# Side-chain swaps in an antibody Fv modelled against a bacterial DUF433 protein

The starting design is an antibody Fv whose heavy chain (HC) and light chain (LC) sit side by side on a bacterial DUF433 domain-containing protein. Nothing here has been assayed: all structures and effects on binding are model predictions.

Target: MDHSTSKELMRRITHSPGKMAGRPTIRGLRFPVADVLELLASGMSTEHILIQHPLLEREDITAALFYAALVMKGKDY

Starting design: VH: EVQLQESGPGLVKPGGSLSLSCAASGFTLSEFINSWVRQTPERGLEWVAYIKDREGISYAPSTVKGRFTVSRDNAKNTLYLQMNSLTSEDTAVYYCAALDLTQPRGWLYWGQGTLVTVSS VL: DIQMTQSPASLSASVGDRVTITCRASENVNHFLAWYQQKPGKSPKLLVYNADDLEEGVPSRFSGSGSGTDFSLTISSLQPEDFATYYCQHLFSAPATFGSGTKLEIK

Predicted complex (target, then binder):
């Protein structure tokens, strides 16, 4: 994934201090990145997540995964 | 100038089929979640199908699965509902709707509704 | 499927009254809850989304609250044009089910 694509993808990750205590969320929705990751961890395929969650877009799922990877890389420093 | 317009009312015999359409003007359907909602006095409002994304990811609940199919023609900016194997329980007013709740475009549009009657 | 239990089913009130309508989801829907107003012969009109965000053009006497499973819509000072049926809907997962409605009638 090149740098400009990853930057565009990360614009889908939002922080909304007040309502969600600053937790990362999807595109200004009150949908936490962690909840997307939990859907994946529960064994749901991307297609099933998209069908079952009308407010999510395909790139949101990629963005959640990429965001989590970036956070984990920062912890390894 | 933003408008959703359903096709005109329909009368169909039990077991028959009907296709509804919903033409959008003033906005692009594929940028929104598009849905069909039906209403009766007895059952109230029921979400019976949706389609989203450029790829047309779609859903119909178990109550109508296999009988109802939602589709969209992006070039015509038109949403469709194909209804097969109709029964009297499918008699309702059918609305199309378009939704985007993301900032800054948190807005919802409804059509005027069209009556579908399934009767002998 | 997530069931939405709406109460009361009907309510009589006078102009100027404060009214509150409730909606309970059978499972956690986070904040993905909308409120609609519908008048006879008309399509539903969005009032509140995200449980407590007021749609543009909706009078400030309307407010929503709640999260998770318990939600309410309040009209702080009822006006003649507010006599209608009110519905909640969750938008968390498919199917996005509606409550059965609350008919608000003039006393």
């Amino acid at each position: 994934m090149d740098h400009s694509t990853s930057k565009e993808l990360m614009r889908r990750i939002t922080h909304s201090p007040g309502k969600m205590a600053g937790r990362p969320t999807i595109r200004g929705l009150r949908f936490p990145v962690a909840d997307v990751l939990e859907l994946l961890a529960s064994g749901m395929s991307t297609e099933h997540i998209l069908i079952q969650h009308p407010l999510l877009e395909r790139e949101d799922i990629t963005a959640a995964l990429f965001y989590a990877a970036l956070v984990m890389k920062g912890k390894d420093y | 100038e933003v408008q959703l317009q359903e096709s005109g009312p329909g009368l169909v015999k039990p077991g028959g089929s009907l296709s509804l359409s919903c033409a959008a003007s003033g906005f692009t359907l594929s940028e929104f979640i598009n849905s069909w909602v039906r209403q009766t006095p007895e059952r109230g409002l029921e979400w019976v199908a949706y389609i989203k994304d450029r790829e047309g990811i779609s859903y119909a609940p178990s109550t109508v699965k296999g009988r109802f199919t939602v589709s969209r023609d992006n070039a015509k900016n038109t949403l469709y509902l194909q209804m097969n194997s109709l029964t009297s329980e499918d008699t309702a007013v059918y609305y199309c709707a378009a939704l985007d709740l993301t900032q800054p475009r948190g807005w919802l549009y409804w059509g005027q509704g069209t009556l579908v009657t399934v009767s002998s | 499927d997530i069931q939405m239990t709406q109460s009361p089913a009907s309510l009589s009130a006078s102009v100027g009254d404060r009214v509150t309508i409730t909606c309970r989801a059978s499972e956690n829907v986070n904040h993905f809850l909308a409120w609609y107003q519908q008048k006879p012969g008309k399509s539903p009109k969005l009032l509140v989304y995200n449980a407590d965000d007021l749609e543009e053009g909706v009078p400030s006497r309307f407010s929503g609250s709640g999260s998770g499973t318990d939600f309410s819509l309040t009209i702080s000072s009822l006006q003649p044009e507010d006599f209608a049926t009110y519905y909640c809907q969750h938008l968390f997962s498919a199917p996005a089910t509606f409550g059965s409605g609350t008919k608000l009638e003039i006393k």

Numbering runs sequentially along each chain. Antibody residues carry HC or LC, and unprefixed residues belong to the target. The HC covers the helical Leu50 and Ile51 and the following loop at Pro54 and Leu55. The LC's first two CDR loops surround Arg30 and reach Lys19 and Asp35, while its third meets Gln52 and His53. Each candidate is compared with the working design, the best so far.

1. With HC R54S/LC F92L, the modelled interface deteriorates. HC position 54 has no steady contact either way. In CDR-L3, LC Leu92 keeps the backbone hydrogen bond to His53 but loses the ring's packing against it, a plausible cost. HC Lys52 also stops packing against Pro54.

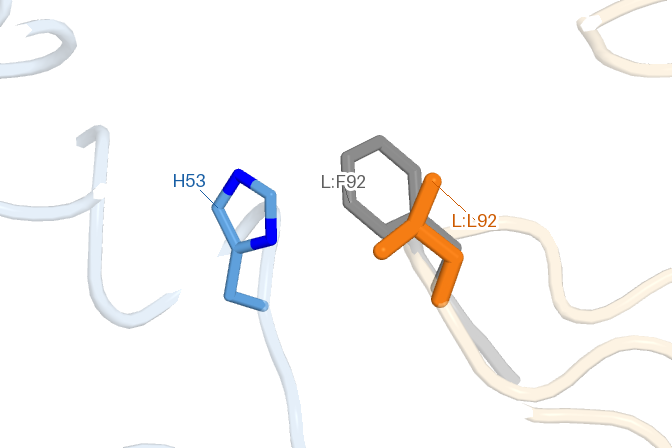
LC F92L beside His53, with the old side chain gray, the new one orange and target residues blue. In every panel, a dashed line is a polar contact in that particular model; a bond that most other predictions lack is treated as absent in the text.

2. LC H31E/F32N improves the modelled interface and becomes the working design. In CDR-L1, LC Glu31 keeps histidine's packing against Arg30 and adds a salt bridge, while LC Asp52 loses its own. LC Asn32 trades phenylalanine's contacts with Arg30, Phe31 and Leu55 for a hydrogen bond to the Arg30 backbone. Polar partners appear to suit this arginine, though the swaps are not separated.

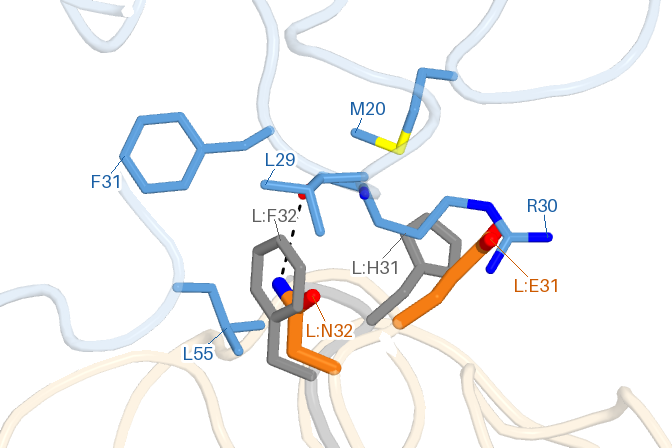
LC H31E/F32N with Met20, Leu29, Arg30, Phe31 and Leu55.

3. After HC I33Y/P104I, the modelled interface deteriorates sharply. In CDR-H1, HC Tyr33 retains isoleucine's contact with Leu55 but not Pro54, and in CDR-H3, HC Ile104 loses proline's contact with Leu29. HC Leu99 also leaves Leu55. New polar contacts from CDR-H2 apparently cannot replace this hydrophobic fit.

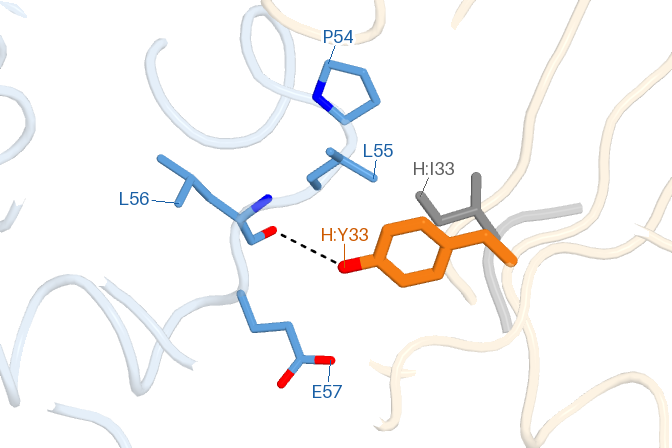
HC I33Y with Pro54, Leu55, Leu56 and Glu57.

4. The modelled interface deteriorates with HC I57V/L101D. The shorter HC Val57, in CDR-H2, no longer reaches Leu50 or Ile51. In CDR-H3, HC Asp101 keeps a backbone hydrogen bond to Arg27 but replaces leucine's packing against Leu55 and Glu57 with a negative charge near Glu57. Lost packing and repulsion may both contribute.

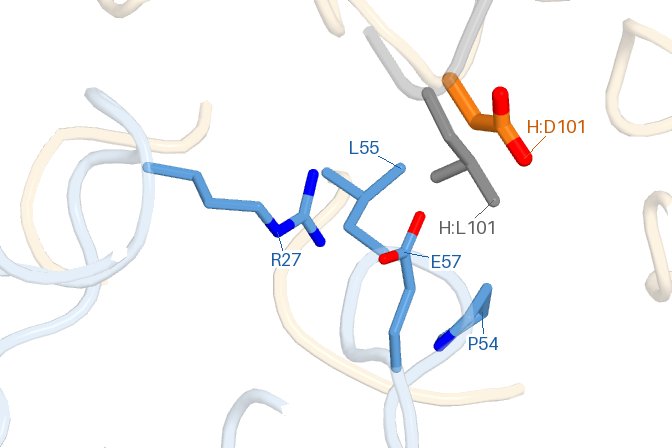
HC L101D with Arg27, Pro54, Leu55 and Glu57.

5. HC L99E/LC N50R causes the modelled interface to deteriorate. HC Glu99 still touches Leu55, but brings a charge to a hydrophobic contact. In CDR-L2, LC Arg50 lies against Arg30 as asparagine did, now pairing like charges. Either mismatch could be responsible, and several HC contacts with Leu50 and Pro54 also disappear.

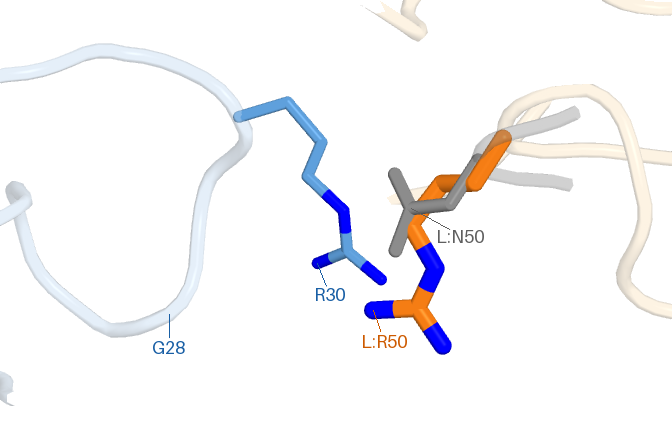
LC N50R with Gly28 and Arg30.

6. For HC L101F/LC D52S, the modelled interface deteriorates. HC Phe101 only grazes Leu29, giving up leucine's backbone bond to Arg27 and its packing against Leu55 and Glu57, so the ring may fit poorly. LC Ser52 removes a charge that had been marginally in reach of Lys19 and Arg30.

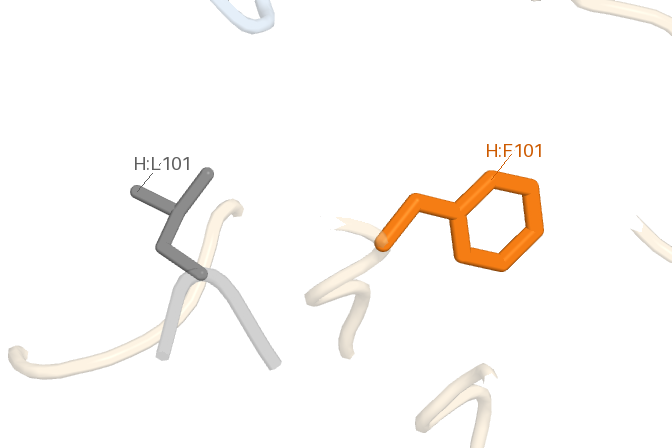
HC L101F, with the old binder laid onto the new pose and no target residue near enough to draw.

7. HC Y50W/LC A94N leaves the modelled interface essentially unchanged, and neither swap is kept. HC Trp50 still covers Ile51 and Pro54 but loses tyrosine's hydrogen bonds to the Leu50 and Ile51 backbone. LC Asn94 preserves alanine's contacts with Gln52, bonds to the Ile51 backbone and reaches Pro54. The gains and losses may cancel.

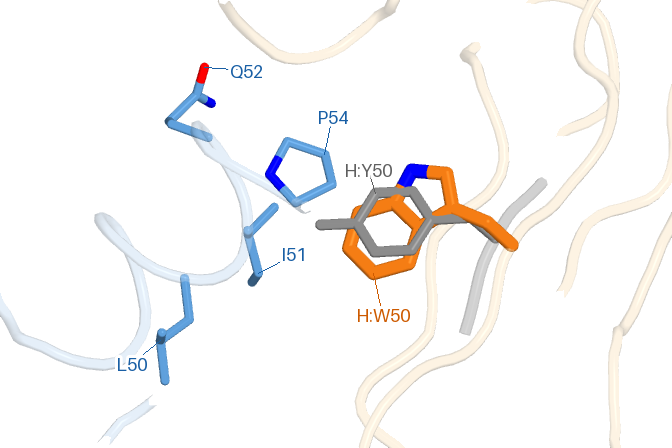
HC Y50W with Leu50, Ile51, Gln52 and Pro54.

8. With LC A94V/A96W, the modelled interface improves, and both CDR-L3 swaps enter the working design. LC Val94 keeps its packing and backbone bond with Gln52 and extends to Pro54. LC Trp96 covers Pro54 and Leu55, where alanine had no steady contact. Burying this nonpolar patch probably outweighs the contacts that HC Trp47 and HC Lys52 lose.

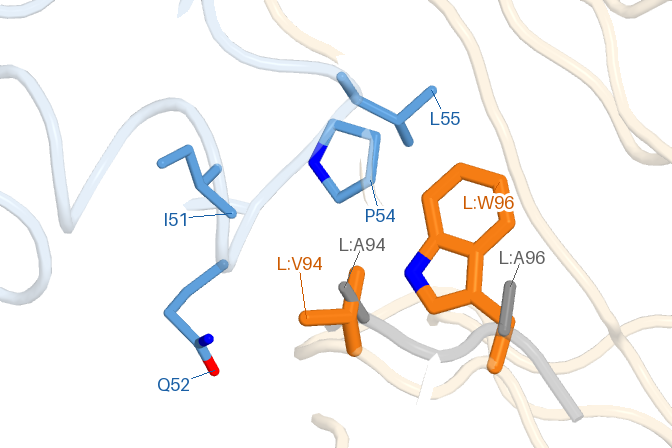
LC A94V/A96W with Ile51, Gln52, Pro54 and Leu55.

9. The modelled interface deteriorates under LC N30T/N32A. LC Thr30 retains asparagine's hydrogen bond to the Arg30 backbone but loses Met20 and the bond to Asp35. LC Ala32 has no side-chain group to bond with the Arg30 backbone. Thinning this polar network is the likely cost, despite new bonds elsewhere on the LC.

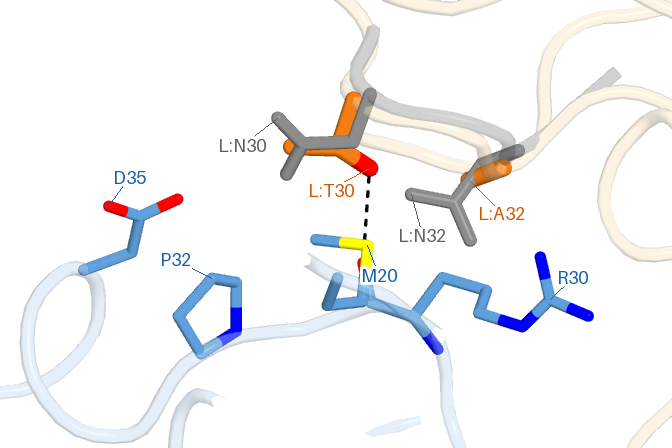
LC N30T/N32A with Met20, Arg30, Pro32 and Asp35.

10. LC L91Q/F92R has no clear effect on the modelled interface and is set aside. LC Gln91 loses only a faint contact with Leu55. LC Arg92 exchanges ring packing against Phe31 and His53 for a salt bridge to Asp35 and a backbone bond to His53. The salt bridge may supply compensation that leucine could not in candidate 1.

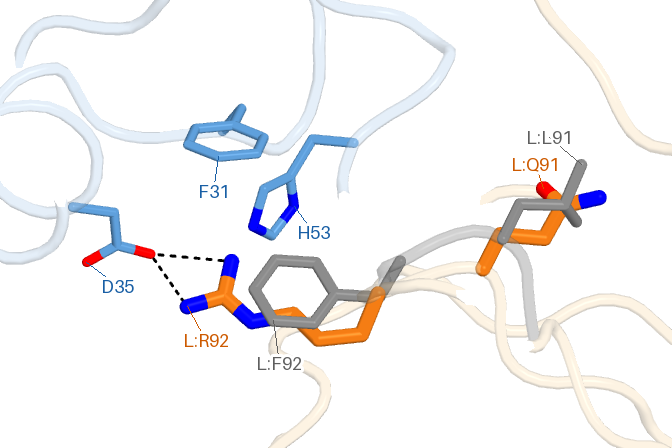
LC L91Q/F92R with Phe31, Asp35 and His53.

11. LC N30R/F92Y improves the modelled interface and is carried forward. LC Arg30 turns asparagine's hydrogen bond with Asp35 into a salt bridge and lies against Pro32 as well as Met20, although it loses the bond to the target's Arg30 backbone and approaches the like-charged Arg23. LC Tyr92 keeps the ring against Phe31 and His53, adding hydrogen bonds to Asp35 and, through its backbone, His53. Engaging Asp35 without sacrificing packing plausibly explains the pair's gain.

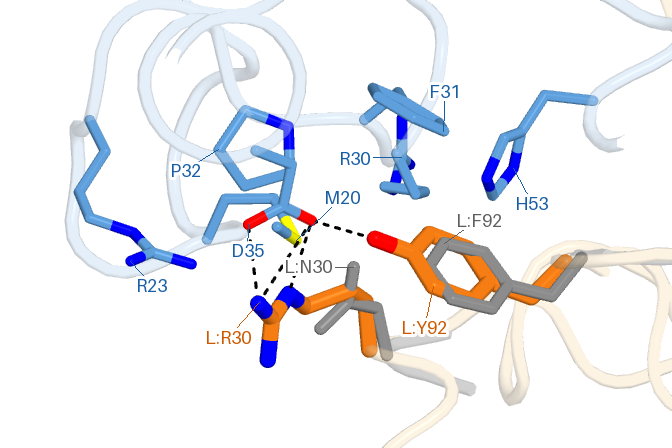
LC N30R/F92Y with Met20, Arg23, Arg30, Phe31, Pro32, Asp35 and His53.

12. The modelled interface holds level with HC L101P/LC E31D, so the working design stands. HC Leu101 is by now peripheral, and proline is equally so. The shorter LC Asp31 loses glutamate's contacts with Met20 but keeps the packing and salt bridge with Arg30, suggesting that these matter more.

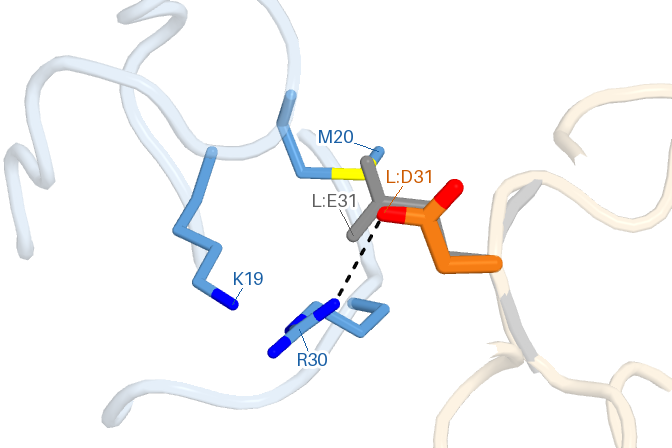
LC E31D with Lys19, Met20 and Arg30.

13. With HC I33S/LC S93Q, the modelled interface deteriorates. The small, polar HC Ser33 loses isoleucine's packing against Pro54, while LC position 93 only brushes Gln52 and His53 in either form. The HC swap is the likelier cause, consistent with the loss of the same contact in candidate 3.

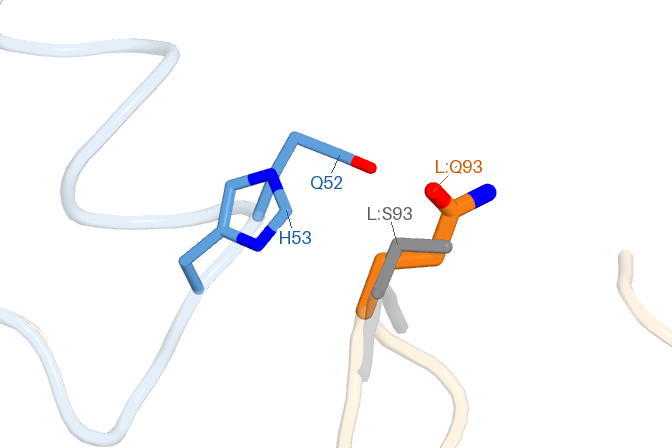
LC S93Q with Gln52 and His53.

14. LC N50D/D52T makes little difference to the modelled interface and is not adopted. LC Asp50 adds a salt bridge to its existing contact with Arg30, while LC Thr52 gives up aspartate's bridge to Lys19. One charge pair seems to substitute for the other.

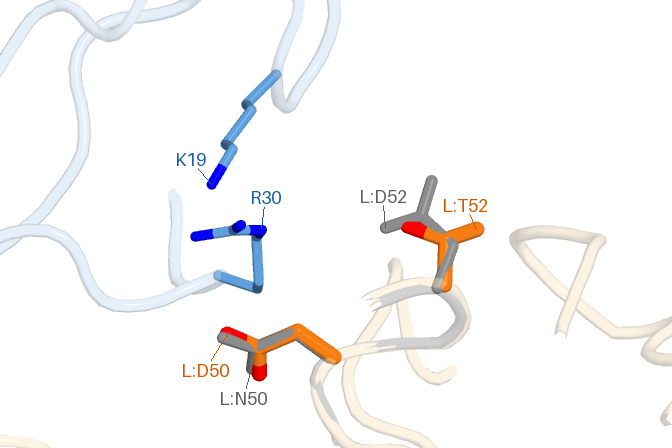
LC N50D/D52T with Lys19 and Arg30.

15. After LC N50E/S93A, the modelled interface is about the same, and the working design is retained. LC Glu50 adds a salt bridge to Arg30, LC Ala93 remains as marginal as serine, and LC Tyr92 loses its backbone bond to His53. Arg30 already has two acidic partners, so a third may add little.

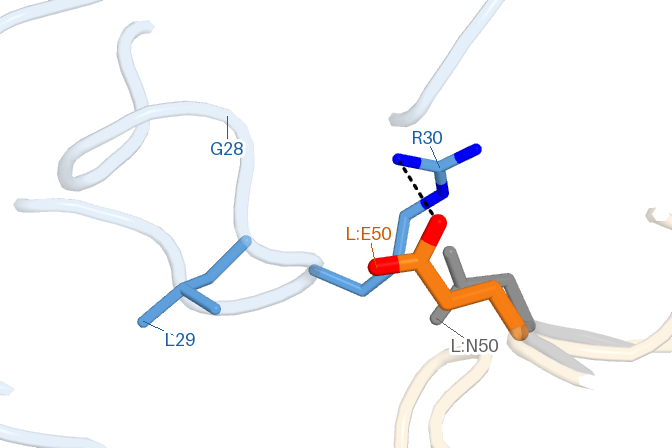
LC N50E with Gly28, Leu29 and Arg30.

The best design overall is candidate 11, which carries LC N30R/H31E/F32N/F92Y/A94V/A96W and the original HC. Its modelled interface is confidently predicted and greatly improved over the start.

Final design: VH: EVQLQESGPGLVKPGGSLSLSCAASGFTLSEFINSWVRQTPERGLEWVAYIKDREGISYAPSTVKGRFTVSRDNAKNTLYLQMNSLTSEDTAVYYCAALDLTQPRGWLYWGQGTLVTVSS VL: DIQMTQSPASLSASVGDRVTITCRASENVRENLAWYQQKPGKSPKLLVYNADDLEEGVPSRFSGSGSGTDFSLTISSLQPEDFATYYCQHLYSVPWTFGSGTKLEIK

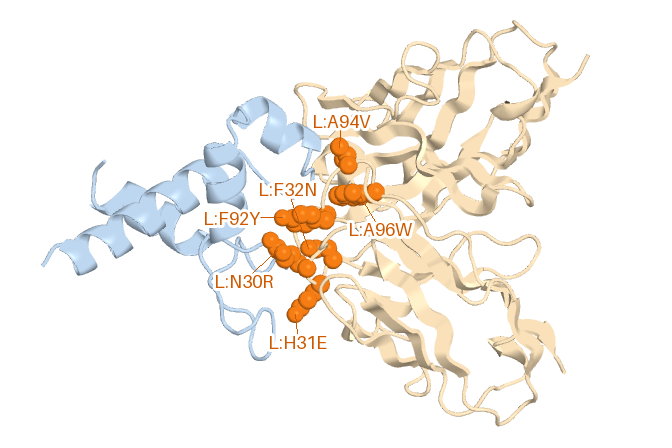
The final complex, with the target pale blue, the binder pale orange and side chains that differ from the start as orange spheres.

Because the swaps come in pairs, individual preferences are inferred. Around Ile51, Pro54 and Leu55, the predictions favor well-fitted nonpolar side chains: LC Val94 and LC Trp96 alongside HC Ile33, HC Ile57, HC Leu99 and HC Pro104. HC Tyr50 and HC Lys52 add hydrogen bonds to the target backbone there.

At the target's Arg30, they favor an acid at LC position 31 and a hydrogen-bonding asparagine at LC position 32, supported by LC Asp53 and, at Lys19, LC Asp52. A further acid at LC position 50 brings no clear gain. Asp35 is best served by LC Arg30 together with LC Tyr92, whose ring also covers Phe31 and His53.

The predictions argue against a positive charge at LC position 50, acids at HC positions 99 and 101, aromatic bulk at HC positions 33 and 101, and smaller side chains that give up packing or hydrogen bonds at HC positions 33 and 57 or LC positions 30, 32 and 92.